Changing a nanobody against an ECF sigma-24 subunit of RNA polymerase

The target, an Actinomycetes RNA polymerase sigma-24 subunit of the ECF subfamily (possibly one domain of it): MKVPAFPPDGSGFDAFVRQSAAGLLRLGNILTLDRAAAEDLAQETLIRVGLAWPRLRADGNPVGYAQRTMTNLFLNQRRRRRPVPIGTIPEIAREDTALAAVDSTATVRRILASLPPKQRAVIALRYVADLSDDEIGRLLDCAPATVRSQLSRGLSRLRATLTTEG

The starting binder, a 122-residue nanobody: QVQLVESGGGSVQPGESLRLSCQASGRSISGFRMAWYRQAPGKQRELVARITWADIIKYGDSAWGRFTISRDNTRNTVYLQMTSLNVEDTAVYYCNGRQRPGPFSDDVEDYWGRGTQVTVSS

Modelled complex:
Amino acid sequence: MKVPAFPPDGSGFDAFVRQSAAGLLRLGNILTLDRAAAEDLAQETLIRVGLAWPRLRADGNPVGYAQRTMTNLFLNQRRRRRPVPIGTIPEIAREDTALAAVDSTATVRRILASLPPKQRAVIALRYVADLSDDEIGRLLDCAPATVRSQLSRGLSRLRATLTTEG
Amino acid sequence: QVQLVESGGGSVQPGESLRLSCQASGRSISGFRMAWYRQAPGKQRELVARITWADIIKYGDSAWGRFTISRDNTRNTVYLQMTSLNVEDTAVYYCNGRQRPGPFSDDVEDYWGRGTQVTVSS
Repeated sequence: MKVPAFPPDGSGFDAFVRQSAAGLLRLGNILTLDRAAAEDLAQETLIRVGLAWPRLRADGNPVGYAQRTMTNLFLNQRRRRRPVPIGTIPEIAREDTALAAVDSTATVRRILASLPPKQRAVIALRYVADLSDDEIGRLLDCAPATVRSQLSRGLSRLRATLTTEG
Repeated sequence: QVQLVESGGGSVQPGESLRLSCQASGRSISGFRMAWYRQAPGKQRELVARITWADIIKYGDSAWGRFTISRDNTRNTVYLQMTSLNVEDTAVYYCNGRQRPGPFSDDVEDYWGRGTQVTVSS
């Protein structure tokens, strides 16, 4: 009988959820730009992680699996539903947390809404999840050069708009 | 300018727990990716755990299931809770902070603490 890779009391799905739910919600919010959609996406993601938990616990990277799952759900959901509409985001008077800061930047959210979904996903994975070009490429099943091209296009639009609006 | 100071290291027996703290000063860490690295004598520095500005966590292979990273932006502090320690966990543990890259620049500065020694011996 093999010794587990981590202690049984520290290997539970409940502990993973407590540690990861906030980050998954923040990733979902950047992907969908809709708080309710992000909550639904995070919940569906965690359900799928839970179903895969025996395998992930033994051999896996549950954080990476969750990120891949959420991003694929987002991109597949787009094919069955219309993209999230571009909308005006109310100005936020103050910042309270890192999550609030990400959600409160109306200009950044408007620019993200204008990007093609794959470009938005690549930007979210790079700058929110801190994944490399290779990791994003494996997640999206595309070459790292394609990741760099998508980043370059999305960043160019961000730079142009942020420079103009200040 | 960000200064990182680790604390909580020490000597323990196998199976015991330690909690490391990293106090930041100079700037708020709310916009930073924070991480713990470790380096044993004669070995390369390796990632133990990281947490992004969006609270997305990654653990190194040696830490998965035993260690927990967390951050408290109001106290400007990052923690590493270590459980079920064994001799192979003996190392200097370093706190690292890196500012979130912006759309205008990929040139971001890493900040490192001086390290805190963790020794696990029978």

The site was mostly helical. The binder's CDR2 lay against target Gln19, Gly23, Arg26 and the stretch from Tyr127 to Asp130, while its CDR3 reached Tyr127, Arg159 and Leu162. Numbering is sequential along each chain, with no antibody scheme, and every change is in the binder. All structures and outcomes here were computed from predicted interfaces, not measured.

Round 1. D55N replaced CDR2 Asp55, which lay against target Arg26 and formed a salt bridge with it. The predicted verdict was destabilizing for binding. The variant could not be placed reliably. Asparagine keeps the shape but drops the charge, so losing the salt bridge was a plausible cause.

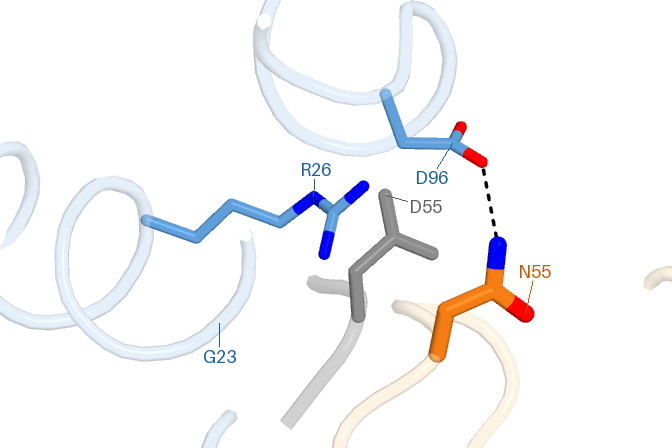
D55N near target Gly23, Arg26 and Asp96, with the old side chain gray, the new one orange and target residues blue. Throughout, dashed lines are the polar contacts of just the one model drawn; only those that persist from model to model count as bonds in the text.

Round 2. D55P put proline in place of that same partner of Arg26. Predicted affinity rose, and the change was kept. The backbone of Pro55 hydrogen-bonded to that of target Gly23, and binder Trp53 and Trp64 gained contacts, although binder Arg50 lost its salt bridge to Asp130. Proline restricts the backbone, and a better-set loop may have outweighed the missing charge.

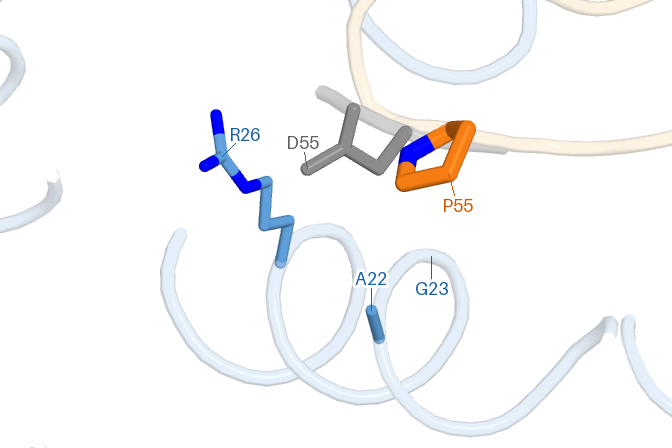
D55P with target Ala22, Gly23 and Arg26.

Round 3. I57V shortened CDR2 Ile57, which rested on target Gln19. This form was predicted to grip about as tightly as the best design so far, and Ile57 stayed. Val57 only grazed Val63, suggesting that the Gln19 contact contributed little.

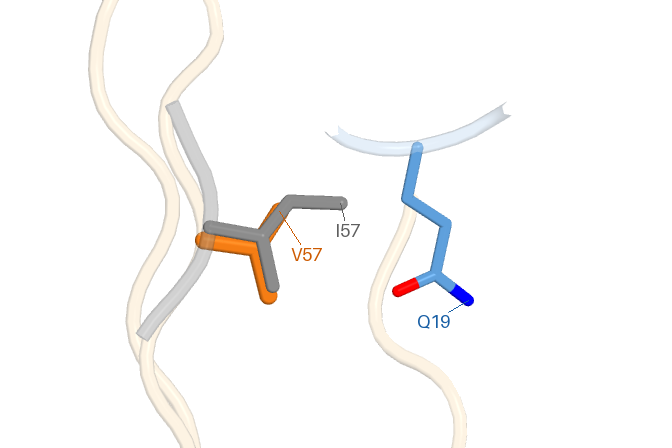
I57V with target Gln19.

Round 4. K58F/F104I changed CDR2 Lys58, salt-bridged to target Glu135, and CDR3 Phe104, which lay on Arg159 and Leu162. If these changes were made, binding would probably be severely compromised. No dependable pose emerged. A charge pair and an aromatic ring went together, so neither change could be blamed alone.

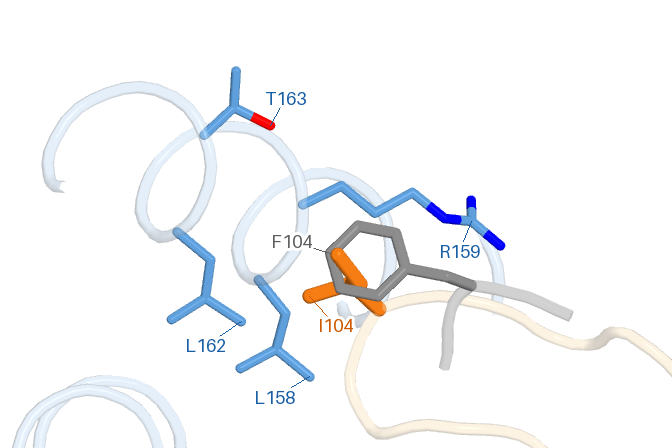
F104I with target Leu158, Arg159, Leu162 and Thr163.

Round 5. P55G replaced Pro55, whose backbone bonded to target Gly23. Against the best design so far, it was predicted to bind far worse, and its placement was uncertain. Glycine can make the same backbone bond but is very flexible, which supported the idea that proline helped by stiffening CDR2.

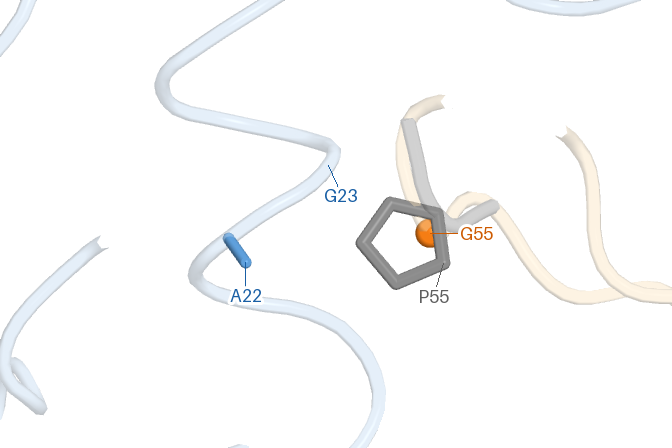
P55G with target Ala22 and Gly23.

Round 6. R33K swapped CDR1 Arg33, then in a salt bridge with target Asp130, for lysine. The computed verdict was strongly destabilizing, with no trustworthy pose. The charge was conserved, so arginine's reach or its flat, multiply hydrogen-bonding tip may have mattered.

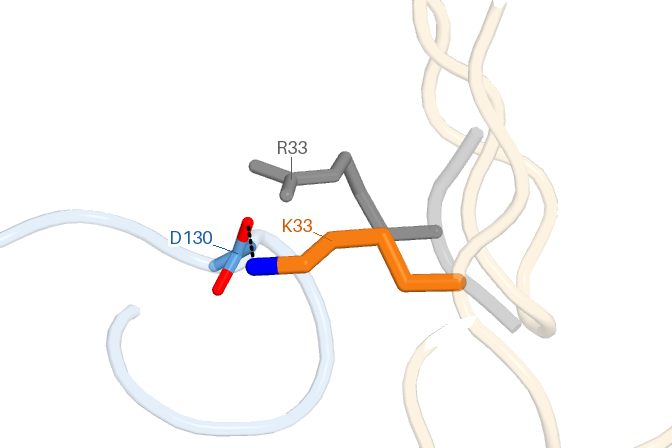
R33K with target Asp130.

Round 7. T52H enlarged CDR2 Thr52, which just brushed target Val128, Ala129 and Asp130. Much of the predicted affinity was lost, and the model did not settle on a binding mode. There was probably too little room for a ring so close to the target.

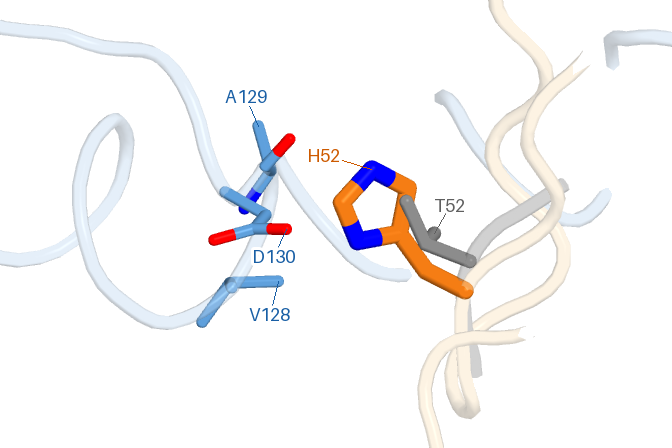
T52H with target Val128, Ala129 and Asp130.

Round 8. P55F/R100K changed Pro55, with its backbone bond to target Gly23, and CDR3 Arg100, then paired with target Asp103. This form was expected to grip less tightly, and it lacked a reliable pose. A looser CDR2, added bulk or the shorter cation could each have been responsible.

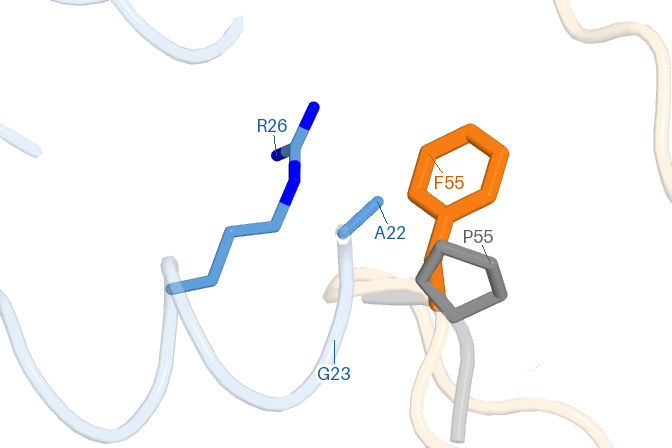
P55F with target Ala22, Gly23 and Arg26.

Round 9. I56F replaced CDR2 Ile56, which sat against target Gly23, Val128 and Ala129. The model suggested that binding would improve, and the change was carried forward. Phe56 kept those neighbours and added Leu24, Leu27, Val63 and Gln67. The ring appeared to fill a largely nonpolar pocket between helices, enough to offset the loss of Pro55's backbone bond.

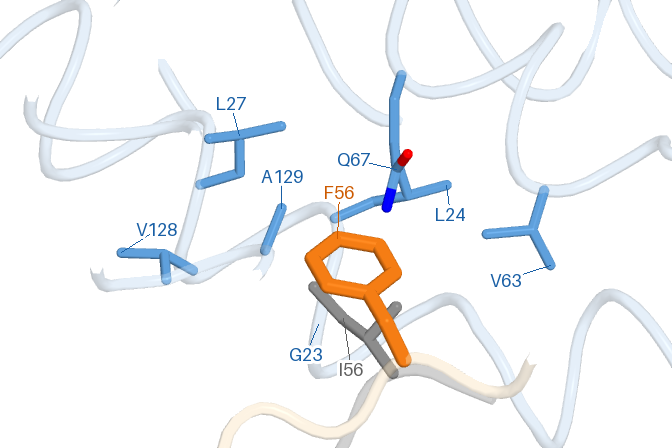
I56F with target Gly23, Leu24, Leu27, Val63, Gln67, Val128 and Ala129.

Round 10. R50W/T52H altered CDR2 Arg50, now salt-bridged to target Glu135, and Thr52, which lay against Asp130. The pair was predicted to bind far worse than the best design so far and could not be placed with confidence. T52H had already fared badly alone, so this said little about Trp50.

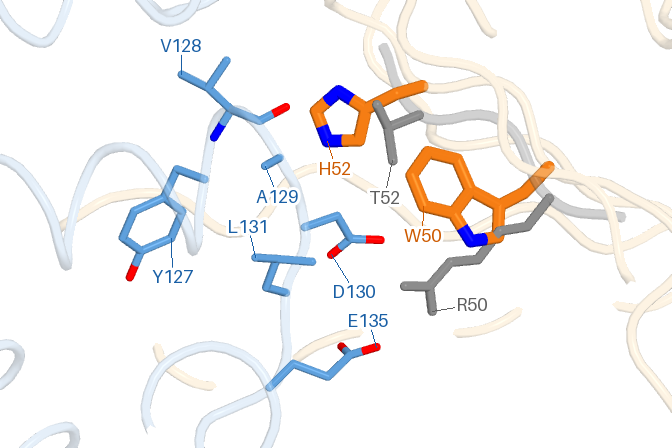
R50W/T52H with target Tyr127 to Leu131 and Glu135.

Round 11. R100Y replaced Arg100, by now only in light contact with target Tyr127. The prediction was a large destabilization of binding. Tyr100 leaned on Arg126 and Asp130 and hydrogen-bonded to the latter, but the binder shifted, and its framework Trp64 lost hold of Arg57, Gly60 and Pro62. The gains around Asp130 apparently did not pay for that loss.

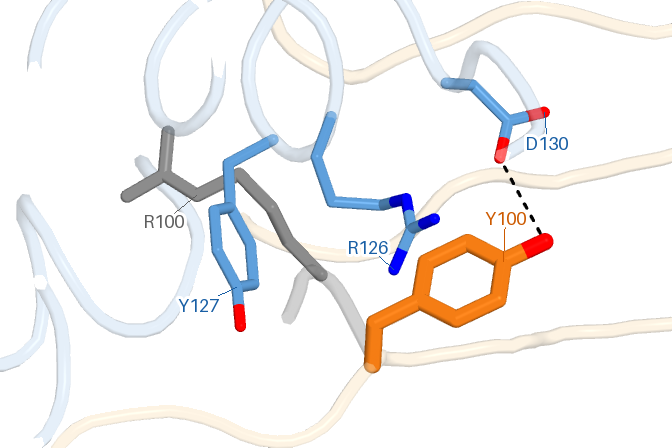
R100Y with target Arg126, Tyr127 and Asp130, the old binder laid onto the new pose.

Round 12. I57L/K58Y changed Ile57, on target Gln19, and Lys58, paired with Glu135. Computed affinity increased, and both changes were kept. Leu57 still touched Gln19, while Tyr58 packed against Val63 and Leu131 and hydrogen-bonded to Gln67 and the Ala129 backbone. Binder Arg50 also regained its salt bridge to Asp130. A ring with a polar tip seemed to suit this mixed surface, though neither change was tested alone.

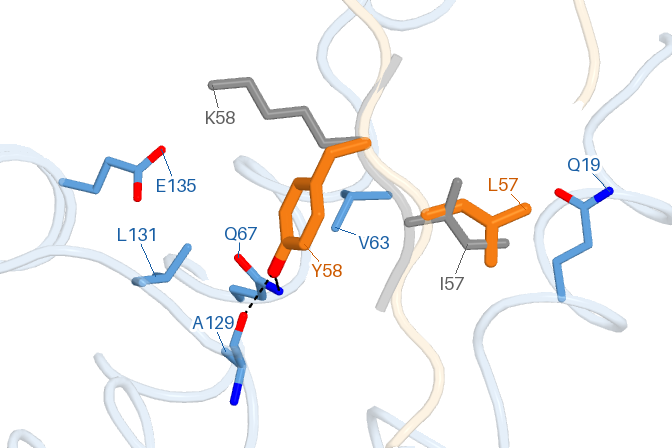
I57L/K58Y with target Gln19, Val63, Gln67, Ala129, Leu131 and Glu135.

Round 13. F56R replaced Phe56, nestled among target Gly23, Leu24, Leu27, Gln67, Val128 and Ala129. This form was predicted to grip far less tightly, and no convincing pose was found. The nonpolar pocket probably could not accommodate a charge.

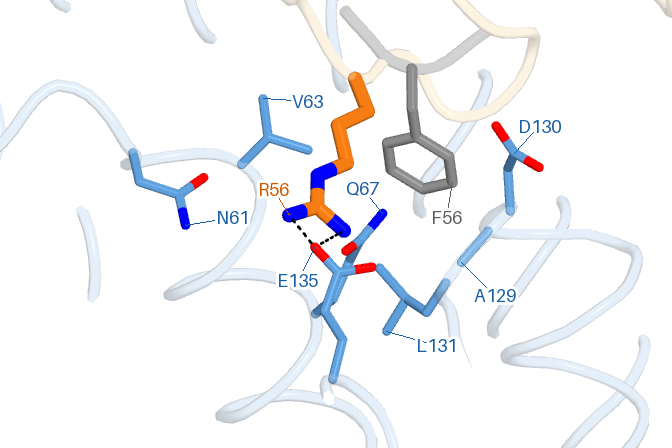
F56R with target Val63, Gln67, Ala129, Asp130, Leu131 and Glu135.

Round 14. P101I replaced CDR3 Pro101, which rested on target Tyr127. Binding would probably be improved, according to the model, and the change was kept. Ile101 made no consistent target contact. Instead the pose shifted, and binder Trp53 traded packing on Tyr127 and Asp130 for Arg26, Leu99 and Ala100. Removing the proline may have let CDR3 rearrange, but the contacts did not establish the cause.

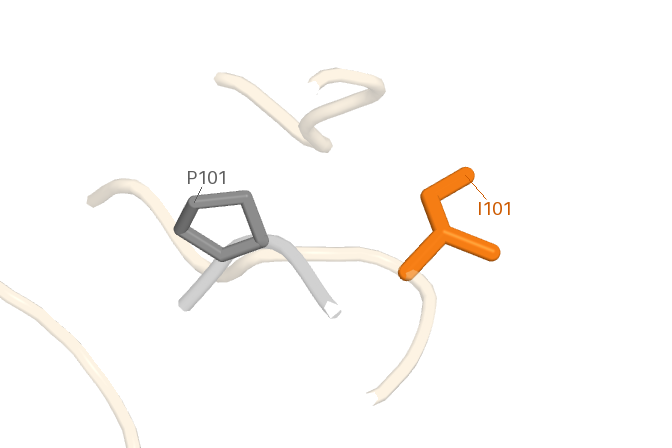
P101I, with the old binder laid onto the new pose and no target residue near enough to draw.

Round 15. W53F/D106G changed a residue in each of CDR2 and CDR3. Trp53 touched target Arg26, Leu99, Ala100 and Val128 and hydrogen-bonded to the Tyr127 backbone, while Asp106 formed salt bridges with Arg126 and Arg159 and a hydrogen bond to Tyr127. Predicted binding was worse than for the best design so far. Phe53 kept only Arg26 and Val128, and Gly106 held no lasting contact. Either loss could have explained the drop.

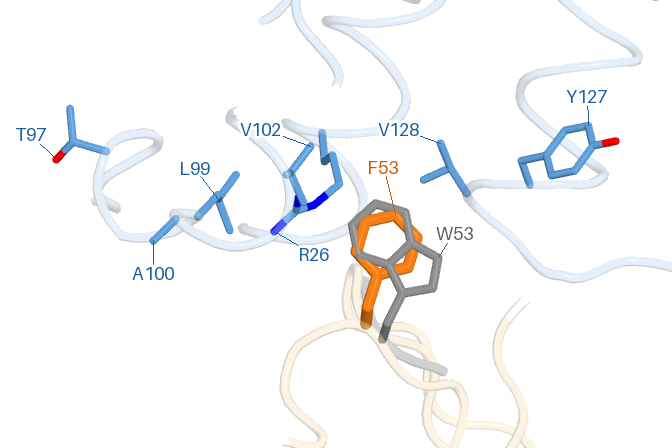
W53F with target Arg26, Leu99, Ala100, Tyr127 and Val128.

Round 16. F56V put a small, branched side chain in place of Phe56, in the pocket lined by target Leu24, Leu27 and Val128. The modelled verdict was heavily destabilizing. Val56 reached only Gly23, and binder Asp106 lost its salt bridge to Arg159. Being hydrophobic was apparently not enough without the bulk to fill the pocket.

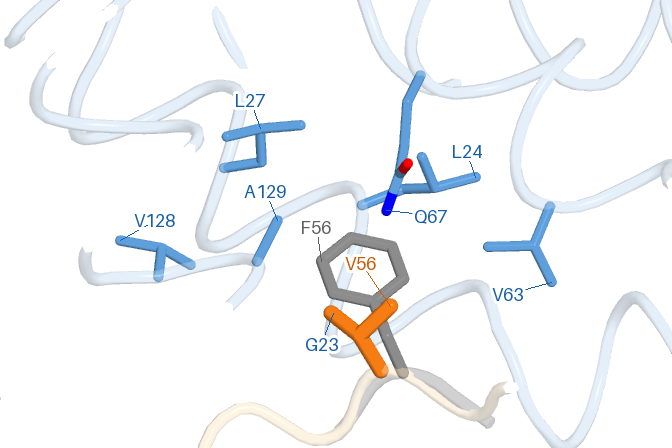
F56V with target Gly23, Leu24, Leu27, Val63, Gln67, Val128 and Ala129.

Round 17. F104R replaced Phe104, now surrounded by target Leu99, Val108, Ile123, Tyr127, Leu155, Leu158 and Leu162, with its backbone bonded to Arg159. Predicted affinity fell sharply. Arg104 merely skimmed Arg126. A cation was likely a poor match for a greasy pocket rimmed with arginines.

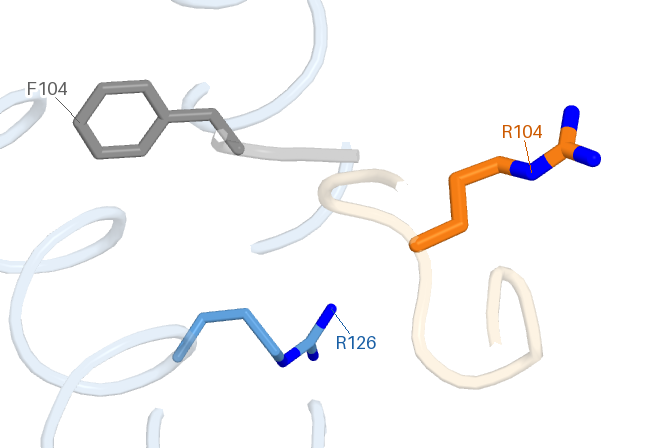
F104R with target Arg126, the old binder laid onto the new pose.

Round 18. W53F alone revisited Trp53, with its packing on target Arg26, Leu99, Ala100 and Val128 and its bond to the Tyr127 backbone. This form was predicted to grip about as tightly, and Trp53 stayed. Phe53 lay on Arg26 and Thr97 and made a backbone hydrogen bond to Arg26. Since the smaller ring was tolerated, the loss in round 15 probably came from D106G.

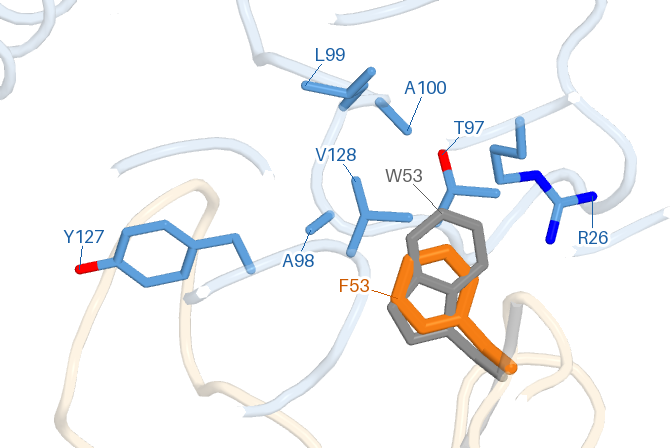
W53F with target Arg26, Thr97, Leu99, Ala100, Tyr127 and Val128.

The best design overall came from round 14 and carried D55P/I56F/I57L/K58Y/P101I. It was predicted to bind far better than the start, with a confidently modelled interface.

Its sequence: QVQLVESGGGSVQPGESLRLSCQASGRSISGFRMAWYRQAPGKQRELVARITWAPFLYYGDSAWGRFTISRDNTRNTVYLQMTSLNVEDTAVYYCNGRQRIGPFSDDVEDYWGRGTQVTVSS

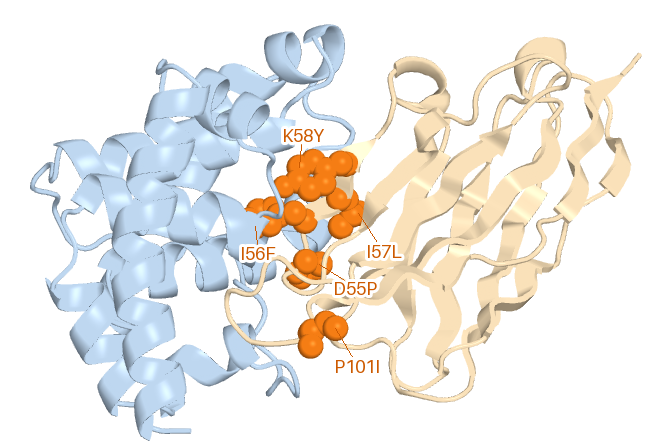
The whole final complex, with the target pale blue, the binder pale orange and the side chains that differ from the start as orange spheres.

For this target, the predictions favored filling two nonpolar pockets with aromatic rings: binder Phe56 by target Leu24, Leu27 and Val128, and binder Phe104 among Ile123, Tyr127, Leu155 and Leu158. Around these, they favored a rigid proline at binder position 55, tyrosine at 58 (tested only with Leu57), and isoleucine over proline at 101. The preferred charges were an aspartate at 106, facing target Arg126 and Arg159, and arginines at 33 and 100, both seen pairing with target Asp130. Position 53 accepted either tryptophan or phenylalanine, and 57 tolerated modest aliphatic swaps. The predictions argued against arginine in either pocket, a small residue at 56, glycine at 55, histidine at 52, lysine at 33 and tyrosine at 100.